Student: The target is a dihydrodipicolinate synthase family protein from Bacillaceae: MLKEPFHIAVPTAFFEDESINIQGTIDHIRYLYKQGVKSVLVCGTTGEQHSLNSNEKIEILDRIVTEKELINNMEIIFGVSSIRQKEAEELAKNIRDTNISGILLGYPPYILPTQAEALIYTKTIINHCKKPTILYNNPNRTGFDLSPDKTHYYKVF

The starting nanobody, numbered sequentially along its chain, is: QVQLVETGGGLVQPGGSLRLSCAASGFTFSKYGMGWARQVPGKGLEWVSYINTEGTAKYQDSVKGRFTISRDNAKSTVYLQMNSLKPEDTAVYYCATTGQFGGQIFFIESWGQGTQVTVSS

Predicted starting complex, target first:
Amino acid sequence: MLKEPFHIAVPTAFFEDESINIQGTIDHIRYLYKQGVKSVLVCGTTGEQHSLNSNEKIEILDRIVTEKELINNMEIIFGVSSIRQKEAEELAKNIRDTNISGILLGYPPYILPTQAEALIYTKTIINHCKKPTILYNNPNRTGFDLSPDKTHYYKVF
Amino acid sequence: QVQLVETGGGLVQPGGSLRLSCAASGFTFSKYGMGWARQVPGKGLEWVSYINTEGTAKYQDSVKGRFTISRDNAKSTVYLQMNSLKPEDTAVYYCATTGQFGGQIFFIESWGQGTQVTVSS
Repeated sequence: MLKEPFHIAVPTAFFEDESINIQGTIDHIRYLYKQGVKSVLVCGTTGEQHSLNSNEKIEILDRIVTEKELINNMEIIFGVSSIRQKEAEELAKNIRDTNISGILLGYPPYILPTQAEALIYTKTIINHCKKPTILYNNPNRTGFDLSPDKTHYYKVF
Repeated sequence: QVQLVETGGGLVQPGGSLRLSCAASGFTFSKYGMGWARQVPGKGLEWVSYINTEGTAKYQDSVKGRFTISRDNAKSTVYLQMNSLKPEDTAVYYCATTGQFGGQIFFIESWGQGTQVTVSS
């Protein structure tokens, strides 16, 4: 259940060679936790110079789920976006049996789905992860605007 | 490269006013919501206000009626007019871009150095 009204989208940390800095990312989340932040989004930002691939997202996920104090006492929302559908399904399967609180779902990049295709994709990902799902709908990026009546059906999860 | 630069902080007596500004660059400003958060001594980080791309504003209960958020898309700038300031408003104020997804507001952590507001006699 996603209950918190204040969310911070946390950028992924990188080393100088631009490889992901998992410990730095976790340390930042822990800092926010100690500052009283109760809900964070990880791997949800798009537009970083070095976008995360699906393997990098899985590495971050695997580490976050071992941080028991954080994952048991914070809402941790995990981004499932900007990757191909097969990779999003795999990531969703890896999220399912974790204490991740929910996902932020975006569509694969550079794809203009019909309303029906967007519904099928959304249901497919939700069926794999079984988590509360927040829908990302940015018409300026996707060229697609999910109708209000269809977005109402996705809210429940 | 996203850059957010907060200005306009300072020392003010209780009951006074300040206007904070946040100059933004490195992204299409008009396509993002904007918000203010503050680091309160002893309480940590809390949200203050946000304004969406359509100009609809929301406020933390403790600042409603005293603070007004606004934006100027032509100048890529968001403002926070703070009136009737109280000692409890003392904090470092940060601006941030926001996203609204599924009825939830996300503050995207790409923040500058912030601007200190101190309210004391």

Tutor: Every structure and outcome here is a prediction, with no measured affinity behind it.

Student: What does Q104T in the binder's CDR3 do?

Tutor: It scores far below the parent sequence. Gln104 hydrogen-bonds to the target's His7 and rests against His7 and Ile134. Threonine may be too short to reach them, though the mutant's placement is too uncertain to tell.

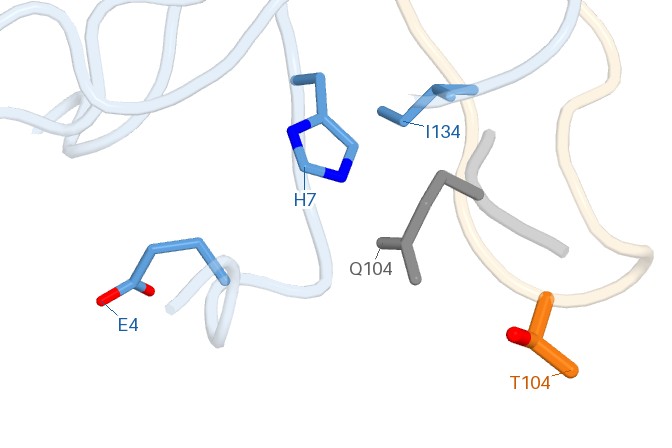
Q104T on the parent's pose near target Glu4, His7 and Ile134, with the old side chain gray, the new one orange and target residues blue. Dashes in these pictures mark polar contacts in a single prediction; the text follows the consensus of the predictions, so the two can differ.

Student: And K31Q in CDR1 with F107M in CDR3?

Tutor: That mutant scores below the parent. Lys31 touches the target's Asn140, while Phe107 lies against target Phe6 and makes backbone hydrogen bonds with His7 and Ala9. No reliable pose emerges, and either replacement could be responsible.

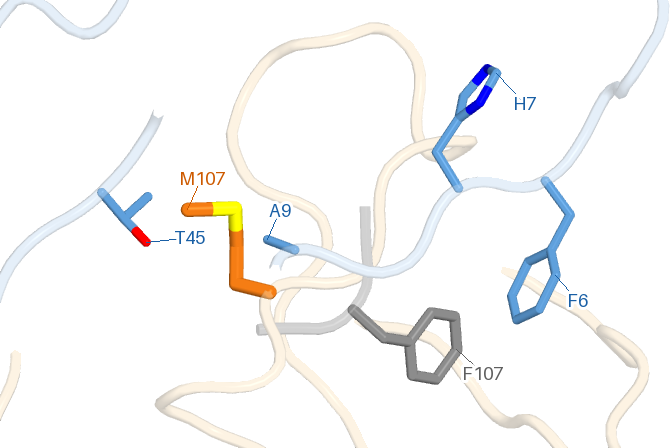
F107M near target Phe6, His7, Ala9 and Thr45.

Student: How about I105F, also in CDR3?

Tutor: It falls far below. Ile105 only grazes the target's Pro5 and His7, so its contacts explain little. A ring might crowd the loop, but the new pose is unresolved.

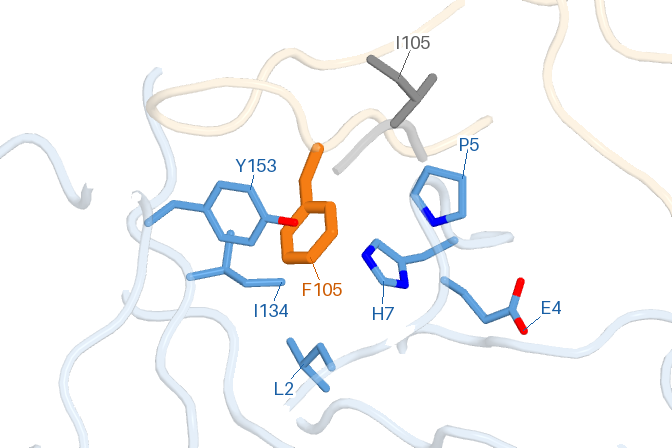
I105F near target Leu2, Pro5, His7 and Ile134.

Student: What about F101S with F107M?

Tutor: The pair scores far below the parent. In CDR3, Phe101 covers the target's Leu104 and Tyr136. Serine offers little nonpolar surface for that patch, but with Phe107 also replaced and no dependable pose, the blame is unclear.

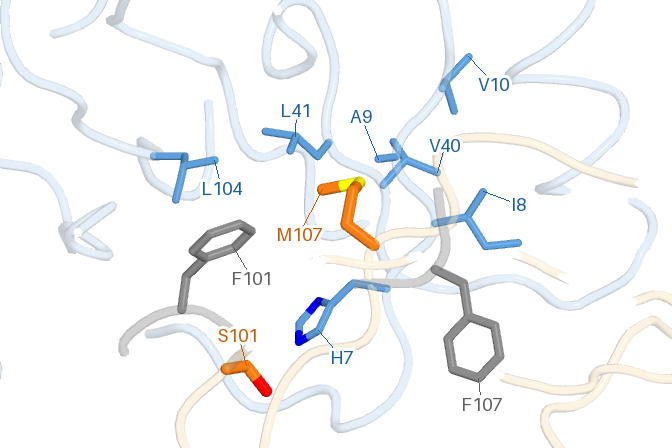
F101S and F107M on the parent's pose near target His7, Ala9, Leu41 and Leu104.

Student: And F101Y with F106D?

Tutor: Far below too, with no trustworthy placement. The binder's Phe106 nestles among target His7, Leu41, Ile77 and Ile134. Burying aspartate in such greasy surroundings is probably costly, although the added hydroxyl at 101 could also matter.

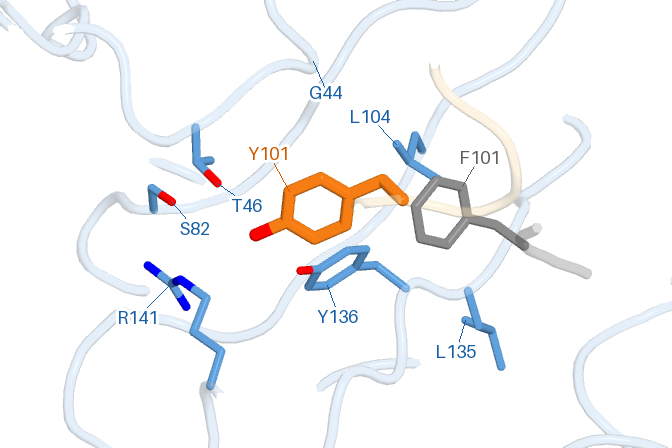
F101Y on the parent's pose near target Leu104, Leu135 and Tyr136.

Student: How does F106I with I108F fare?

Tutor: It lands far below the parent. Isoleucine may fill Phe106's site poorly, or the new ring may not fit where Ile108 merely brushes the target's Ala9. The pose is too doubtful to decide.

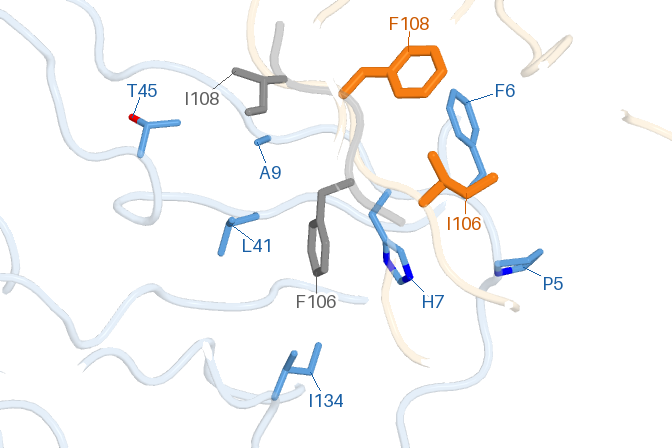
F106I and I108F on the parent's pose near target His7, Ala9, Leu41 and Ile134.

Student: What happens with I105V and F107E?

Tutor: They score below the parent, without a settled pose. Valine trims a side chain that makes little contact, while glutamate puts a charge where a ring meets the target's Phe6. The latter seems the likelier cost, but they are not separated.

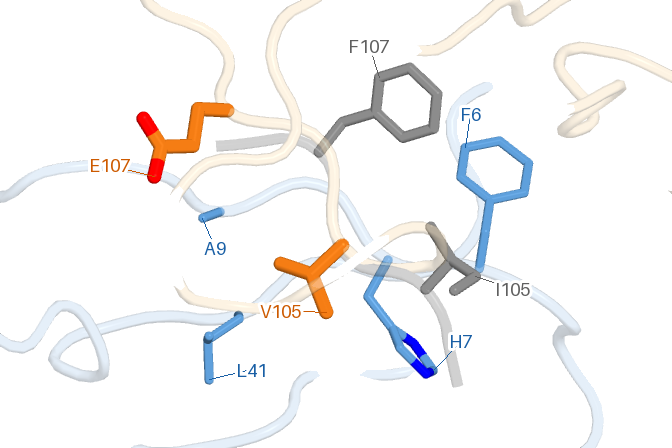
I105V and F107E near target Phe6, His7, Ala9 and Leu41.

Student: And F107W with I108F?

Tutor: This mutant is far below, and cannot be placed reliably. Both side chains grow, which might disturb the binder's backbone pairing with the target strand at His7 and Ala9.

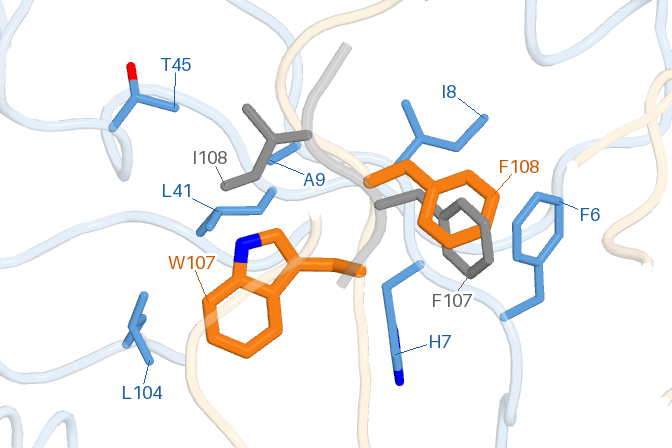
F107W and I108F on the parent's pose near target Phe6, His7, Ile8 and Ala9.

Student: What does E109R do in CDR3?

Tutor: It scores far below the parent. Glu109 lies against the target's Ile8 and His28, hydrogen-bonds to that helical histidine, and pairs its backbone with Ala9. Arginine is longer and cannot accept a hydrogen bond as glutamate does, which may explain why no clear pose forms.

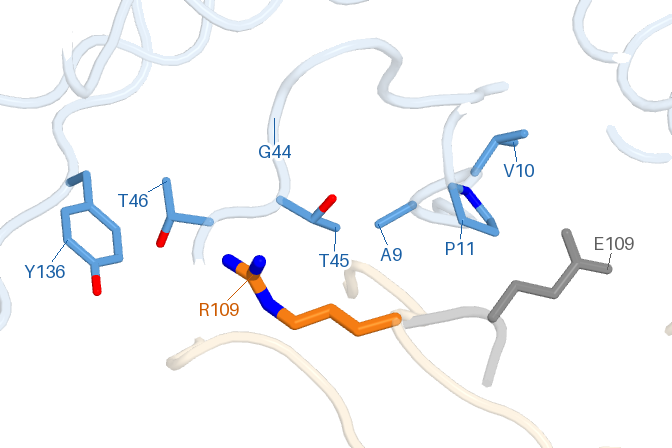
E109R on the parent's pose near target Ala9, Val10, Pro11 and Thr45.

Student: And E109V?

Tutor: Also far below, with an uncertain pose. Valine is compact, but its side chain has no polar group to offer the target's His28.

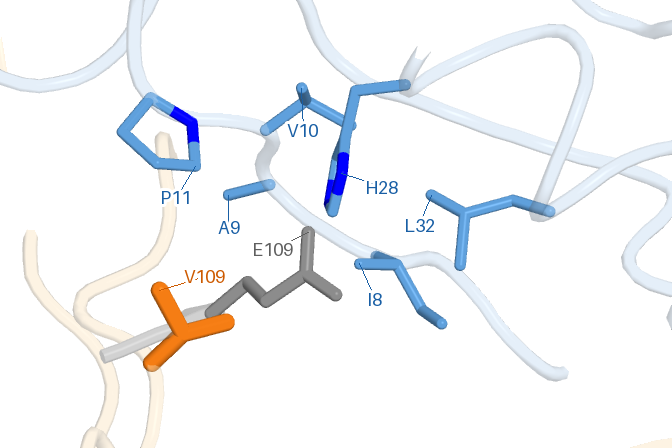
E109V on the parent's pose near target Ile8, Ala9, His28 and Leu32.

Student: What about E109S?

Tutor: It scores above the parent. Ser109 keeps the hydrogen bonds to target Ala9 and His28 but gives up the packing on Ile8 and His28. The pose shifts, and the binder's Gln104 leaves Ile134. Lost contacts do not explain a gain; perhaps a small hydroxyl satisfies His28 without confining a charge. This becomes the parent sequence.

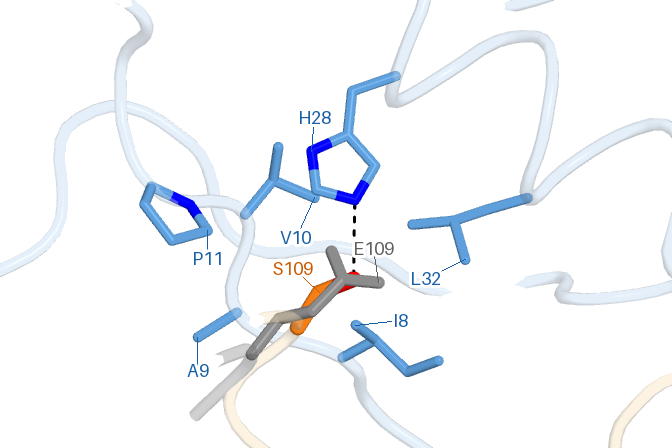
E109S near target Ile8, Ala9, His28 and Leu32.

Student: How does F101L do on that parent?

Tutor: It drops far below. Leucine is still hydrophobic, but may not replace a flat ring against the target's Leu104 and Tyr136. Its own contacts remain uncertain.

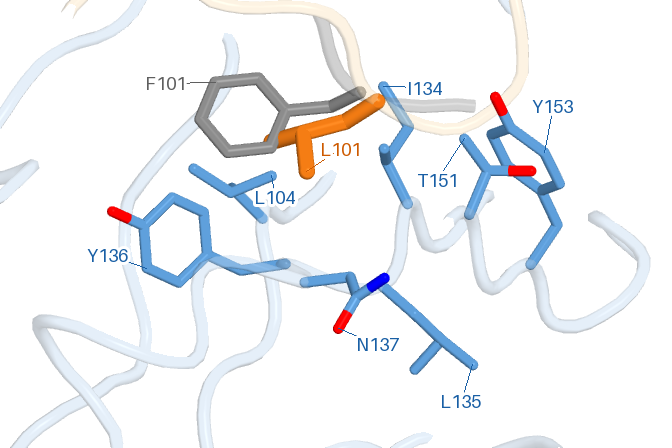
F101L near target Leu104, Ile134, Leu135 and Tyr136.

Student: And I105Q with I108K?

Tutor: Together they score far below the parent, with no credible pose. Ile105 only skims target His7, and Ile108 skims Ala9 and Pro11, so contacts hardly account for it. The isoleucines may help hold the loop's shape.

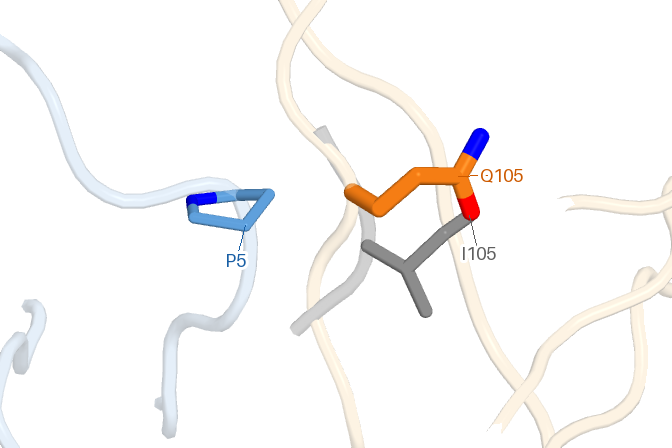
I105Q near target Pro5.

Student: What about T98A with Q104H, both in CDR3?

Tutor: That mutant scores far above the parent. Position 98 has no steady target contact before or after. His104 retains glutamine's packing and hydrogen bond with target His7, adds packing on Leu2 and Ile134, and hydrogen-bonds to the backbone of Glu4. As the pose shifts, the binder's Ile105 gains backbone bonds with Pro5 and His7, while Phe106 loses Ile77.

A polar ring plausibly suits this mixed site, but Ala98 could help by reshaping the loop, so neither earns sole credit. Both carry forward into the parent sequence.

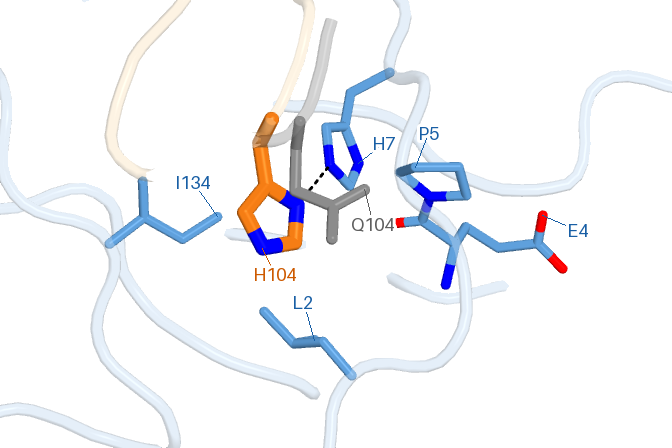
Q104H near target Leu2, Glu4, Pro5, His7 and Ile134.

Student: And F101K from there?

Tutor: It comes in below the new parent. Lys101 still lies against target Leu104 and Tyr136, and the binder's Gly102 gains a backbone bond with Leu135. The contacts alone do not explain the decline, but a flexible, charged chain may cover this patch less well than a ring.

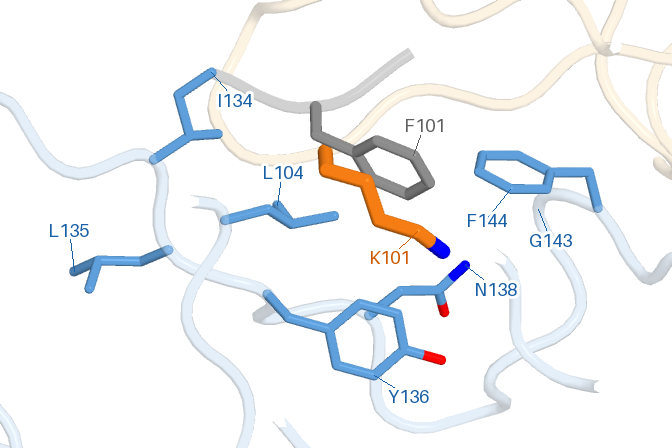
F101K near target Leu104, Leu135 and Tyr136.

Student: How about H104K with F106M?

Tutor: They score far below the parent. The pose moves, and Lys104 keeps touching target Leu2, Glu4 and His7 but loses Ile134 and the hydrogen bond to His7. Met106 keeps His7 and Leu41 and gains Ala9, but loses Phe106's contacts with target Leu104 and Ile134. Either loss could matter.

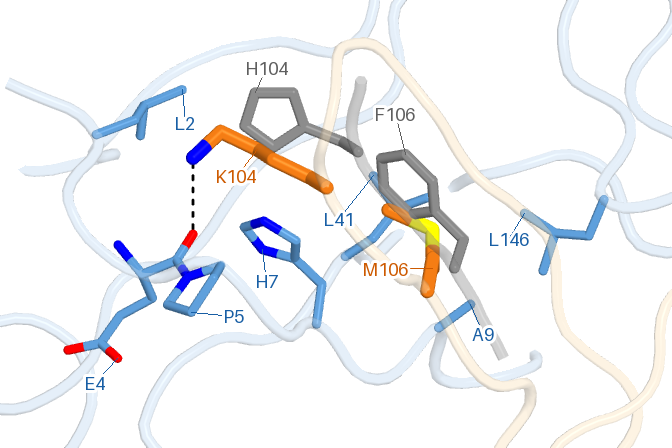
H104K and F106M near target Leu2, Glu4, His7, Ala9 and Leu41.

Student: And F106L?

Tutor: Far below the parent. Leu106 keeps target His7 and Leu41, but trades Leu104 and Ile134 for Ile8, Ala9 and Leu146. In the shifted pose, the binder's Phe101 loses Tyr136, and His104 loses Leu2 and Ile134. New framework contacts, Gln39 to the backbone of target Gln35 and Leu45 to Phe6, apparently do not compensate. The ring at 106 seems to position its neighbours too.

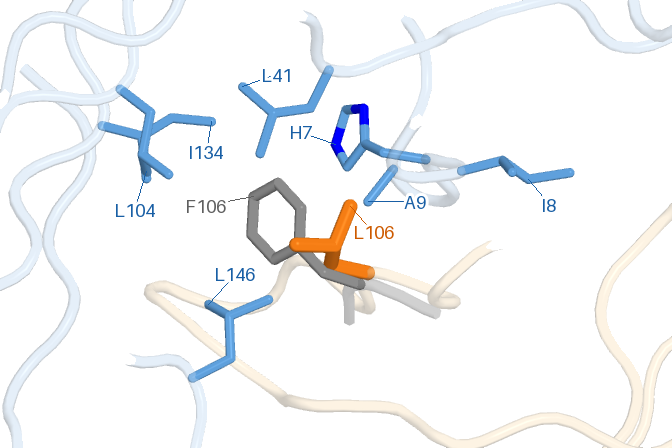
F106L near target His7, Ala9, Leu41, Leu104, Ile134 and Leu146.

Student: Which design is best overall?

Tutor: The one carrying T98A, Q104H and E109S, which scores far above the start and has a confidently predicted interface: QVQLVETGGGLVQPGGSLRLSCAASGFTFSKYGMGWARQVPGKGLEWVSYINTEGTAKYQDSVKGRFTISRDNAKSTVYLQMNSLKPEDTAVYYCATAGQFGGHIFFISSWGQGTQVTVSS

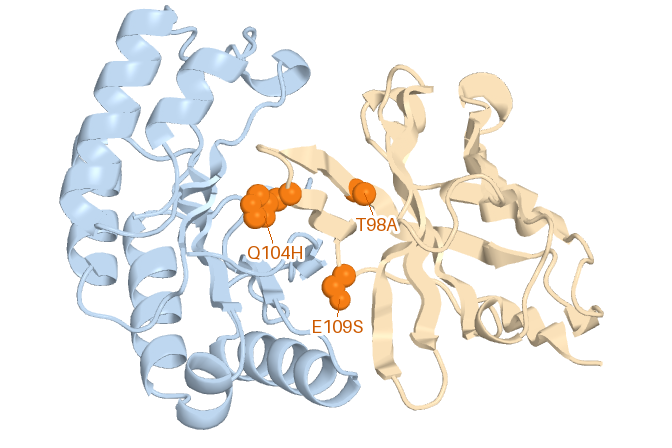
The final complex, with the target pale blue, the binder pale orange and the side chains that differ from the start as orange spheres.

Student: So what does this target want from a binder?

Tutor: The predictions favor a CDR3 that runs alongside the target from Pro5 to Ala9, making backbone hydrogen bonds through binder positions 105, 107 and 109. They favor phenylalanine at 101 against target Leu104 and Tyr136, and at 106 among His7, Leu41, Leu104 and Ile134. Phe107 meets target Phe6, though it is never replaced alone.

Histidine at 104, seen only together with Ala98, supplies both packing and hydrogen bonds, and a small, polar serine at 109 suits target His28. From the framework, Leu45 meets the target's Gln35 and Val37, Trp47 meets Phe6, and Trp111 meets Ile8.

The predictions disfavor leucine or lysine at 101, threonine at 104, phenylalanine at 105, leucine at 106, and arginine or valine at 109. They also favor keeping both isoleucines, at 105 and 108, although the evidence for 108 comes only from paired replacements.